The target is a copper-binding protein from Azospira inquinata, possibly a single domain of it. The site spans strands carrying methionines and charged residues, a histidine-bearing loop and short stretches of helix.

Target sequence: MSPIPIAGQGTVPAESEAPAIPALIRKVDIAKARVMLTHAPVPSLHMSAMTMYFPVKDPAQLQGLKPGMKVQVVFSEREGRVEVAGIRAEE

The binder is a nanobody, numbered sequentially along its chain rather than by an antibody scheme.

Starting sequence: QVQLAESGGGLVQAGGSLRLSCAASGRNLSRLFMGWFRQAPGKERDFVAGIRGIDDEIYYADSVKGRFTITRDNYKNTLYLQMDSLKPEDTAVYYCKGLFYDPEEQELIVVWGQGTLVTVSS

Predicted starting complex, target first:
């Protein structure tokens, strides 16, 4: 019954906020602290599947990420942008 | 820059109707999503209705299906929300939201309007 809230904190909260979204890394831009992702639909943000750059909340999260990796991504909305709040490689 | 401005809110009796408008201005960017959200006092901002970009897929929150109709006029760059059979629980500030693609930065831009108050009296 409750609508899906828009995540504001960038962490993965208890069940109701922002699920991890599967994505494929296309490019990593360390200098601008952003990552180009081809990602699955993101229902909580009303986003279709697409490929574009997203800034990362914590630039340290880009360490070890390479093009071609499959990842799980938590998106959040902040200050007029959609950013990566969390990102980790799939096992 | 893109700006969104809502209008059309007001006071209406239960069972009545209102039509909200959201005019977009500024840069003419591809619209990946346009939609309506609402926030009642003391509550989180909830999704109401939206139109996703390329396919113009329309979807509604369960609580408003059959009563609300979202439409878009691309020539006027305006999003509408026709609200019929209004109930006191529809009382909220209604916000327009857009997701736009910036081709120069290859990133999303998120824009919210200022909100328009809808009060439904019993």
């Amino acid at each position: 019954m409750s609508p899906i809230p828009i995540a504001g904190q960038g962490t993965v909260p208890a069940e109701s906020e922002a699920p991890a979204i599967p994505a494929l890394i296309r490019k990593v831009d360390i200098a601008k602290a952003r990552v180009m992702l081809t990602h699955a639909p993101v229902p909580s943000l009303h986003m279709s599947a697409m490929t574009m750059y997203f800034p990362v909340k914590d630039p340290a999260q880009l360490q070890g990420l390479k093009p071609g990796m499959k990842v799980q991504v938590v998106f959040s909305e902040r200050e007029g942008r959609v950013e990566v709040a969390g990102i980790r490689a799939e096992e | 820059q893109v700006q969104l401005a809502e209008s059309g809110g007001g006071l209406v009796q239960a069972g009545g109707s209102l039509r909200l408008s959201c005019a977009a201005s500024g840069r003419n960017l591809s619209r990946l999503f346009m939609g309506w959200f609402r926030q009642a006092p003391g509550k989180e901002r909830d999704f109401v209705a939206g139109i996703r970009g390329i396919d113009d897929e329309i979807y509604y929150a369960d609580s408003v299906k059959g009563r609300f109709t979202i439409t878009r006029d691309n020539y006027k760059n305006t999003l509408y929300l026709q609200m019929d059979s209004l109930k006191p629980e529809d009382t909220a500030v209604y916000y327009c939201k857009g997701l736009f693609y910036d081709p120069e930065e290859q990133e999303l831009i998120v824009v919210w309007g200022q909100g328009t108050l809808v009060t439904v009296s019993s």

All structures and effects here come from computation, not from experiment. Each design adds two mutations to the parent sequence, the best one so far. Mutated residues always belong to the nanobody, and the partners they contact belong to the target.

## Design 1

Gly53 in CDR2 has no lasting contact, and Ile109 in CDR3 only grazes Gly80. What do Gly53→Phe and Ile109→Val do?

Result: The design scores above the start and becomes the parent sequence. Phe53 finds no steady partner and Val109 still grazes Gly80, so contacts do not explain the gain.

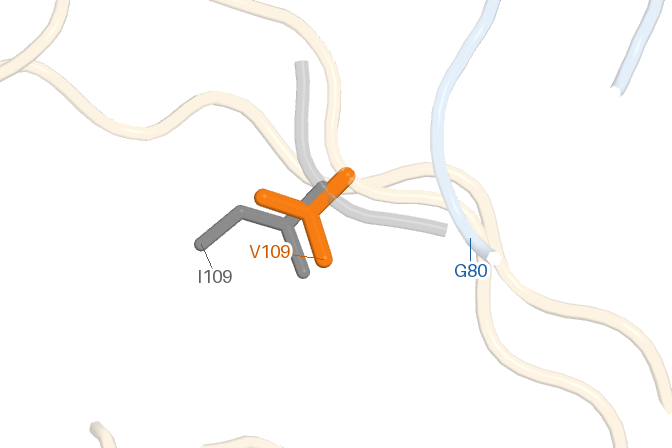
Ile109→Val near Gly80, with the old side chain gray, the new one orange and target residues blue. The close-ups each come from a single predicted structure, whose polar contacts are dashed; the text counts only contacts that most of the models share.

## Design 2

Leu32 in CDR1 rests on Met50, while Glu107 in CDR3 lies against Tyr53 and forms salt bridges with Arg34 and Arg81. How do Leu32→Tyr and Glu107→Asp fare?

Result: A much weaker binder is expected. Tyr32 keeps Met50 and hydrogen-bonds to Ser48, but the nanobody shifts and Asp107 retains only Arg81. Aspartate, one carbon shorter, probably cannot span both arginines.

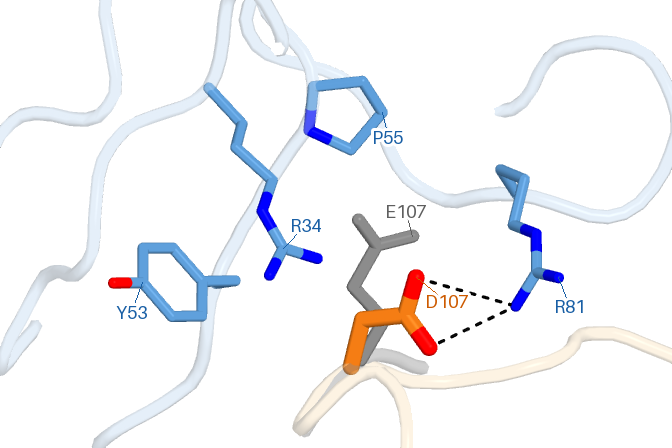
Glu107→Asp with Arg34, Tyr53 and Arg81.

## Design 3

Ile54 in CDR2 brushes Ser48. Val110 in CDR3 sits against Glu77, Gly80 and Arg81, bonding backbone to backbone with Gly80. What follows from Ile54→Leu and Val110→Trp?

Result: The design scores far below the parent sequence. Leu54 reaches Met50, and Trp110 trades Arg81 for Leu45 and Val82. CDR3 loses both salt bridges to Arg34 and its backbone bond to Tyr53, perhaps because the large ring displaces the loop.

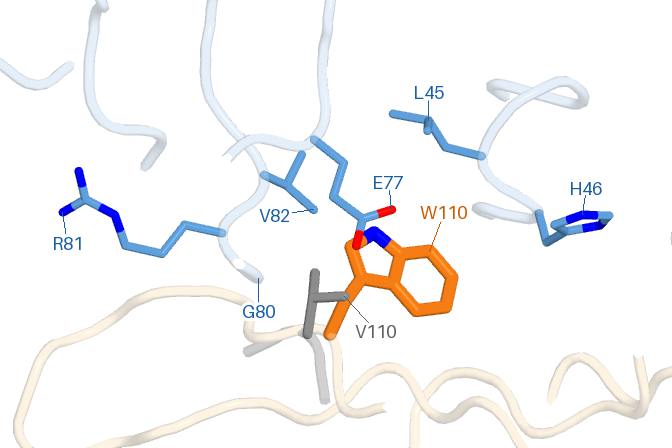
Val110→Trp among Leu45, Glu77, Gly80, Arg81 and Val82.

## Design 4

Phe33 in CDR1 packs against His46, and Arg52 in CDR2 just reaches His46 and Ser48. What happens with Phe33→Asp and Arg52→Asn?

Result: Predicted binding is much weaker. Both new residues hydrogen-bond to Ser48, but position 33 leaves His46 and CDR3 loses contacts with Arg34 and Tyr53. Exposed hydrogen bonds compete with water and may repay little of the lost packing.

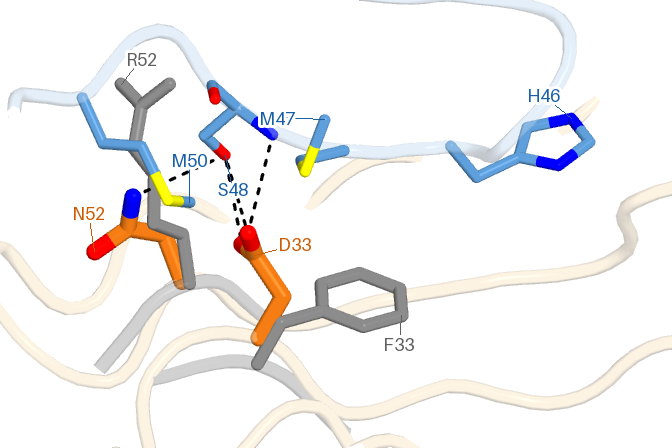
Phe33→Asp and Arg52→Asn near His46 and Ser48, with the old binder overlaid on the new pose.

## Design 5

Glu105 in CDR3 holds Arg34 through a backbone hydrogen bond and a salt bridge, and Val110 meets Glu77, Gly80 and Arg81. What do Glu105→Thr and Val110→Thr change?

Result: This design scores below its parent. Thr105 keeps the backbone bond but has no charge for a salt bridge. Thr110 gains a hydrogen bond to Glu77 and leaves Arg81. Either loss could be responsible.

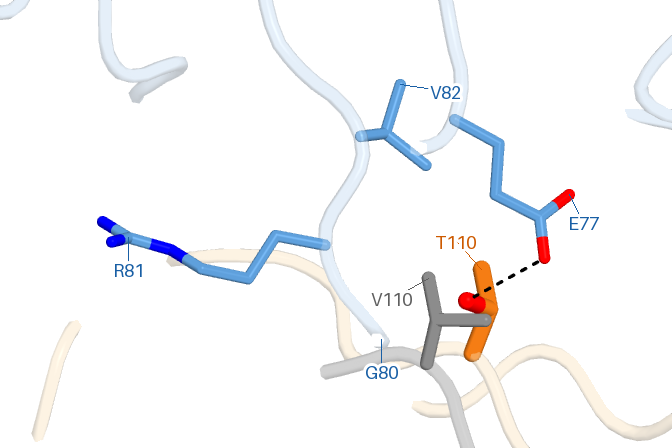
Val110→Thr beside Glu77, Gly80 and Arg81.

## Design 6

With Phe33 on His46 and Ile54 at the edge of Ser48, what is the effect of Phe33→Leu and Ile54→Gly?

Result: The pair scores far below the parent sequence. Leu33 still meets His46 and Gly54 has no steady contact, but the pose moves and the nanobody's framework Phe47 comes off His46. Losing the ring or making CDR2 more flexible might unsettle this side.

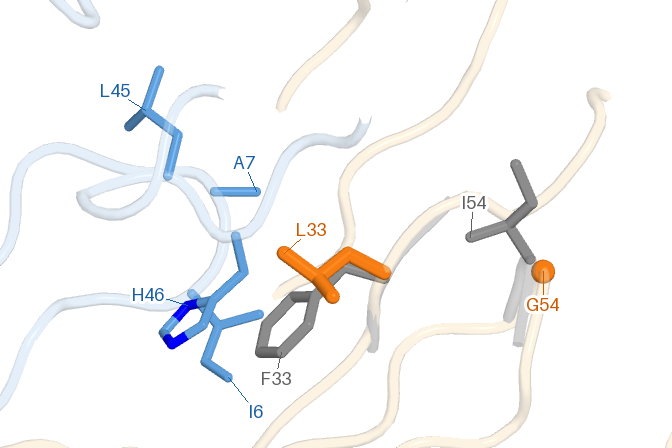
Phe33→Leu and Ile54→Gly near Leu45 and His46, with the old binder overlaid on the new pose.

## Design 7

Phe33 contacts His46, and Glu107 contacts Arg34, Tyr53 and Arg81. How do Phe33→Glu and Glu107→Asp compare?

Result: The design is expected to be a weaker binder. Glu33 moves to Met47 and hydrogen-bonds to Ser48, while Asp107 again holds only Arg81, consistent with too short a reach. In the shifted pose, the nanobody's Lys97 loses its salt bridge to Glu77, and its Arg27 nears the like-charged Arg81.

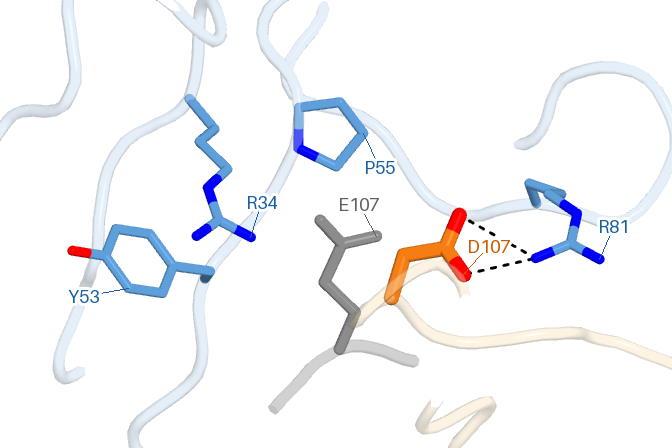
Glu107→Asp facing Arg34, Tyr53 and Arg81.

## Design 8

Starting from those same contacts, with His46 and with the two arginines and Tyr53, what do Phe33→Ser and Glu107→Trp bring?

Result: The design lands far below its parent. Ser33 hardly reaches His46, and Trp107 lies on Pro55 and Arg81 without salt bridges. The pose shifts and the backbone bond to Tyr53 disappears. Weakening both sides of the interface at once is a plausible cause.

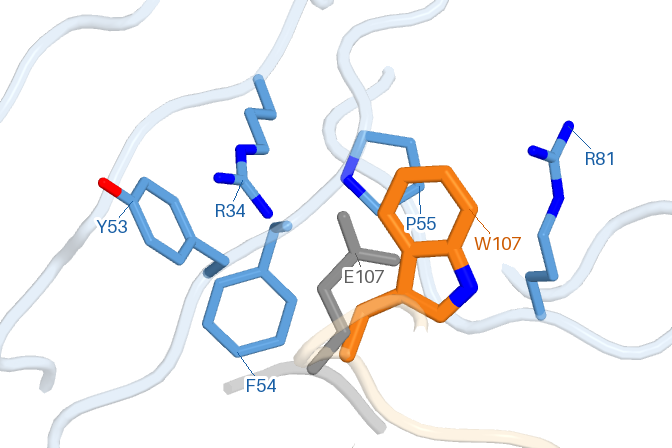
Glu107→Trp with Arg34, Tyr53, Pro55 and Arg81.

## Design 9

Phe33 covers His46, and Val110 nestles by Glu77, Gly80 and Arg81. What comes of Phe33→Leu with Val110→Asn?

Result: Much weaker binding is expected. The complex cannot be modelled with confidence, so there are no new contacts to explain why.

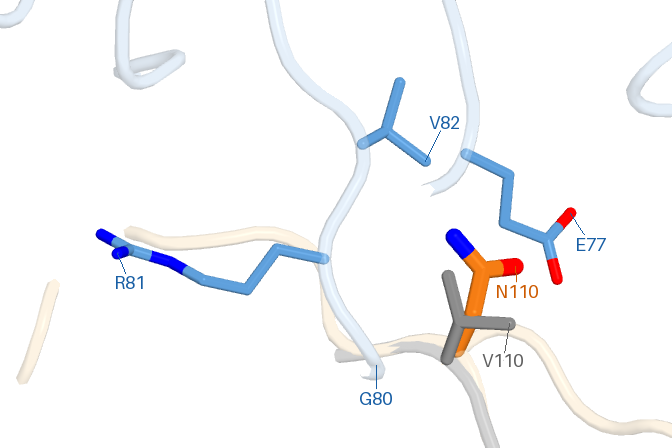
Val110→Asn overlaid on the parent's pose, near Glu77, Gly80 and Arg81.

## Design 10

Phe33 leans on His46, and Glu105 binds Arg34 by backbone and side chain. What do Phe33→Tyr and Glu105→Asp do?

Result: Even these conservative mutations score below the parent sequence. Tyr33 stays on His46, while Asp105 keeps only the backbone bond. The shorter acid may fall short of Arg34, though the added hydroxyl could also matter.

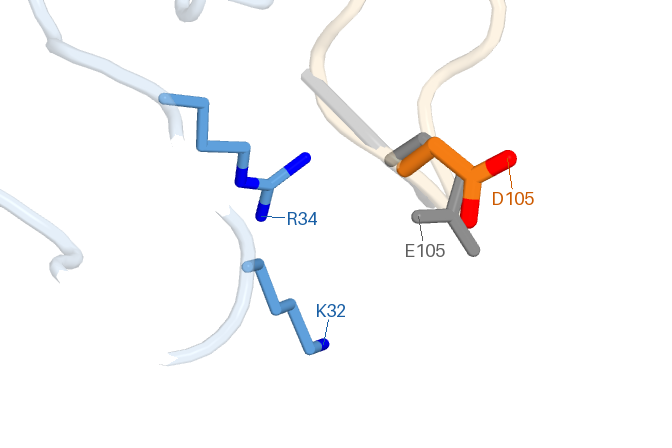
Glu105→Asp near the target's Lys32 and Arg34.

## Design 11

Leu99 in CDR3 skims Leu45, and Val110 has its backbone bond to Gly80. How does the interface take Leu99→Ser and Val110→Tyr?

Result: The design scores far below its parent. Ser99 only grazes Pro3. Tyr110 touches Gly80 and Arg81 and bonds to the Val82 backbone, but the Gly80 bond is gone and the pose moves. Again, a ring may be too bulky here.

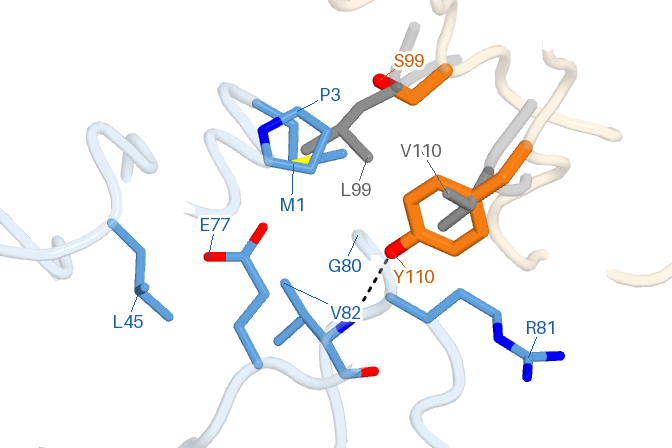
Val110→Tyr and Leu99→Ser with Pro3, Leu45, Gly80, Arg81 and Val82.

## Design 12

Glu107 links Arg34, Tyr53 and Arg81, while Val109 barely meets Gly80. What about Glu107→Tyr and Val109→Asn?

Result: The design scores about level with the parent sequence, which stays. Tyr107 spreads over Arg34, Tyr53, Phe54, Pro55 and Arg81, and Asn109 remains peripheral. The nanobody's Glu105 switches from Arg34 to Arg81. Broad packing and this new pairing may offset the lost bonds.

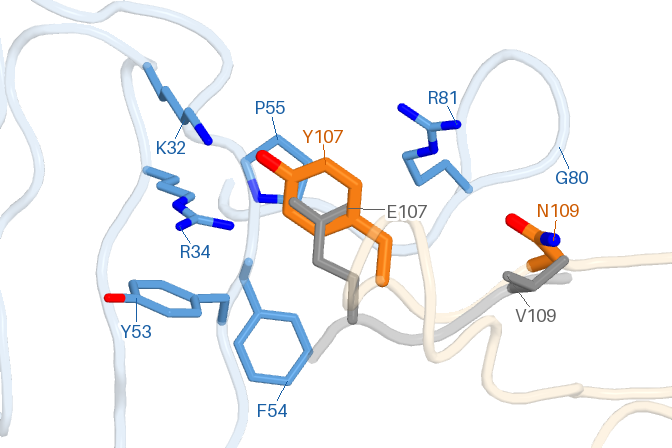
Glu107→Tyr and Val109→Asn with Arg34, Tyr53, Phe54, Pro55, Gly80 and Arg81.

## Design 13

Neither Asp56 nor Ile58 in CDR2 has a steady partner. Do Asp56→Ser and Ile58→Leu matter?

Result: The design is expected to be a stronger binder and becomes the parent sequence. Neither new residue holds the target, so any benefit is presumably indirect, perhaps through loop shape or charge.

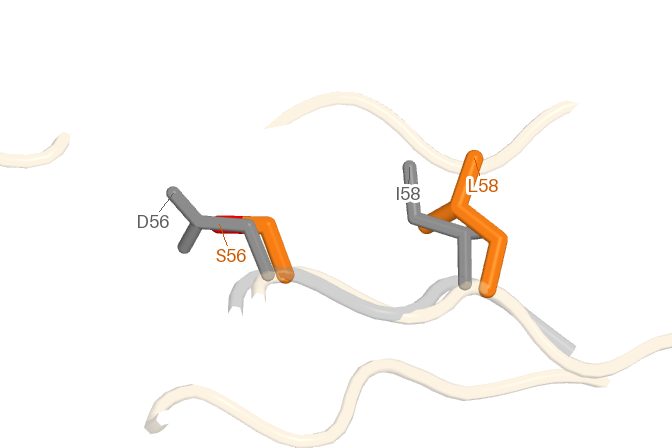
Asp56→Ser and Ile58→Leu, with no target residue close enough to draw.

## Design 14

In CDR3, Tyr101 lies on Met52, and Leu108 contacts Met47, Met52, Phe54 and Val82. What follows Tyr101→Ser and Leu108→Met?

Result: This pair scores below the parent sequence. Ser101 scarcely touches Met52, while Met108 exchanges Phe54 for Met50. Aromatic rings pack well against methionine, so losing the tyrosine is a likely cost, though it is not tested alone.

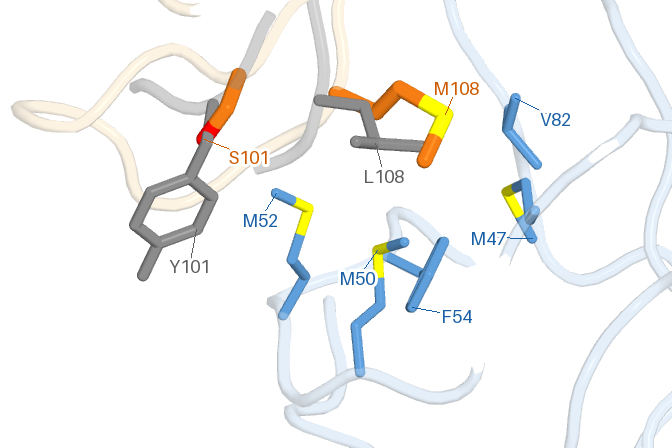
Leu108→Met and Tyr101→Ser among Met47, Met50, Met52, Phe54 and Val82.

## Design 15

Phe33 sits on His46, and Leu99 now rests on Met47. How do Phe33→Ser and Leu99→Lys fare?

Result: A weaker binder is expected. Ser33 loses contact, while Lys99 forms a salt bridge with Glu77 and bonds to the Leu45 backbone. The pose shifts, breaking CDR3's salt bridge to Arg81 and backbone bond to Gly80. The new polar contacts apparently do not cover these losses.

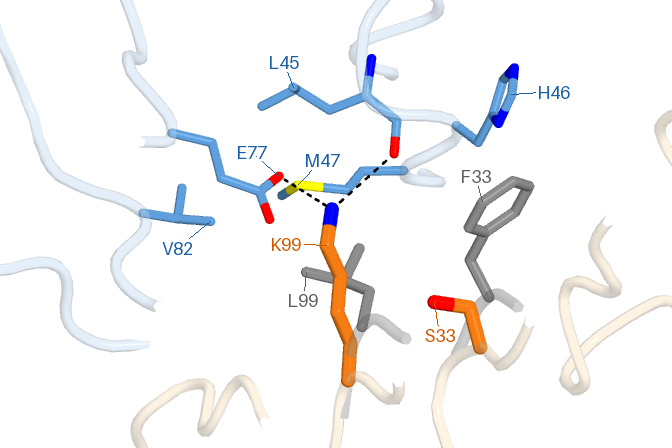
Leu99→Lys and Phe33→Ser near Leu45, His46, Met47 and Glu77.

## Design 16

Both Phe33 and CDR2's Tyr59 press on His46. What happens with Phe33→Thr and Tyr59→Thr?

Result: The design scores far below its parent. Both threonines barely reach His46, and the nanobody's Leu32 leaves Met50. Its framework Phe37 now meets His46, but seemingly cannot replace two rings.

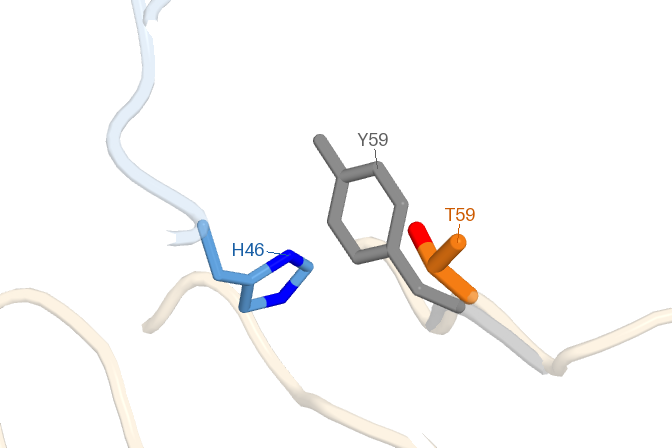
Tyr59→Thr beside His46, with the old binder overlaid on the new pose.

## Design 17

Ile54 grazes Ser48, and Leu108 fills the space by Met47, Met52, Phe54 and Val82. What do Ile54→Glu and Leu108→Ala do?

Result: The design scores above the parent sequence and replaces it. Glu54 packs against Ser48 and hydrogen-bonds to it, while Ala108 touches only Val82. The new bond may help, or the small alanine may let CDR3 settle more easily.

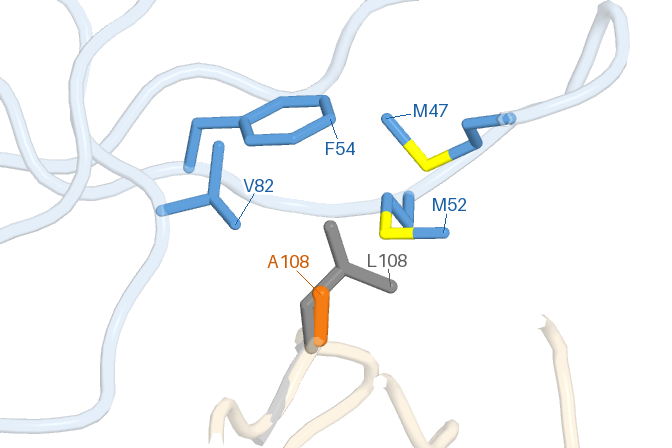
Leu108→Ala with Met47, Met52, Phe54 and Val82.

## Design 18

Asn28 in CDR1 has no steady contact, and Glu54 bonds to Ser48. What do Asn28→Pro and the reversal Glu54→Ile show?

Result: Predicted binding is essentially unchanged, and the parent sequence stays. Pro28 has no partner, and Ile54 gives up the hydrogen bond. This suggests that Ala108 supplied the previous gain, unless proline masks a loss.

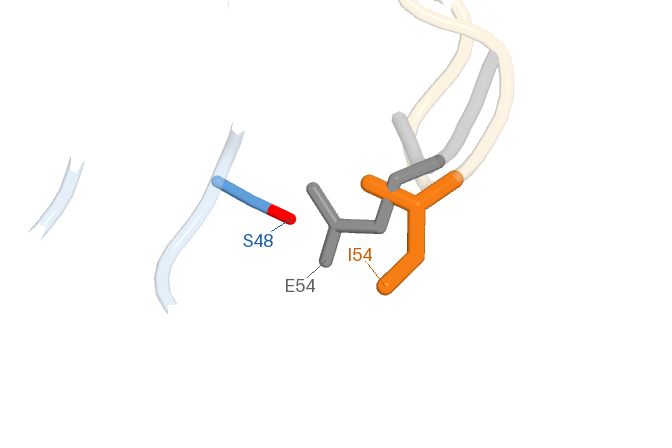
Glu54→Ile beside Ser48.

## What this target wants

Design 17 is the best overall. It scores far above the start, has a confidently modelled interface, and carries Gly53→Phe, Ile54→Glu, Asp56→Ser, Ile58→Leu, Leu108→Ala and Ile109→Val.

Final sequence: QVQLAESGGGLVQAGGSLRLSCAASGRNLSRLFMGWFRQAPGKERDFVAGIRFEDSELYYADSVKGRFTITRDNYKNTLYLQMDSLKPEDTAVYYCKGLFYDPEEQEAVVVWGQGTLVTVSS

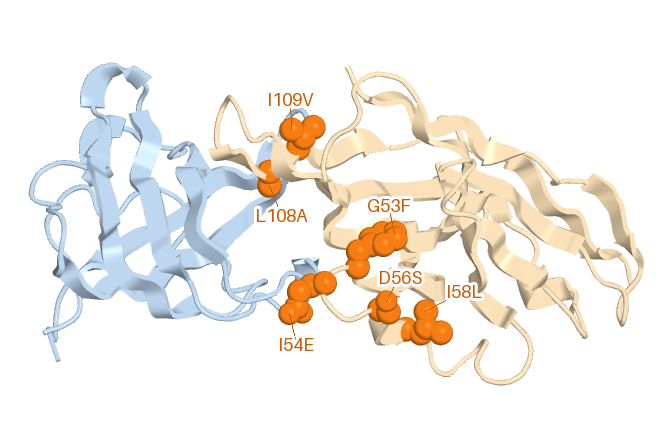
The final complex, with the target pale blue, the binder pale orange and side chains that differ from the start as orange spheres.

Since mutations come in pairs, single-position preferences remain inferences. The predictions favor aromatic rings around the target's His46, supplied by the nanobody's Phe33, Phe47 and Tyr59; every design replacing Phe33 scores lower. They also favor nonpolar cover for the target's methionines, with Leu32 on Met50, Leu99 on Met47 and Tyr101 on Met52.

In CDR3, they favor glutamates at 105 and 107 facing the target's arginines, though tyrosine at 107 is tolerated in one pairing. Lys97 pairs with Glu77, and the backbones of Gln106 and Val110 bond to the target's Tyr53 and Gly80. Position 110 does best with compact, nonpolar valine, and alanine suffices at 108.

The predictions argue against shortening those glutamates, placing bulky or polar residues at 110, and trading the rings on His46 for hydrogen bonds to Ser48. Gains come instead from pairs of mutations that leave those anchors in place, several at positions with little or no target contact.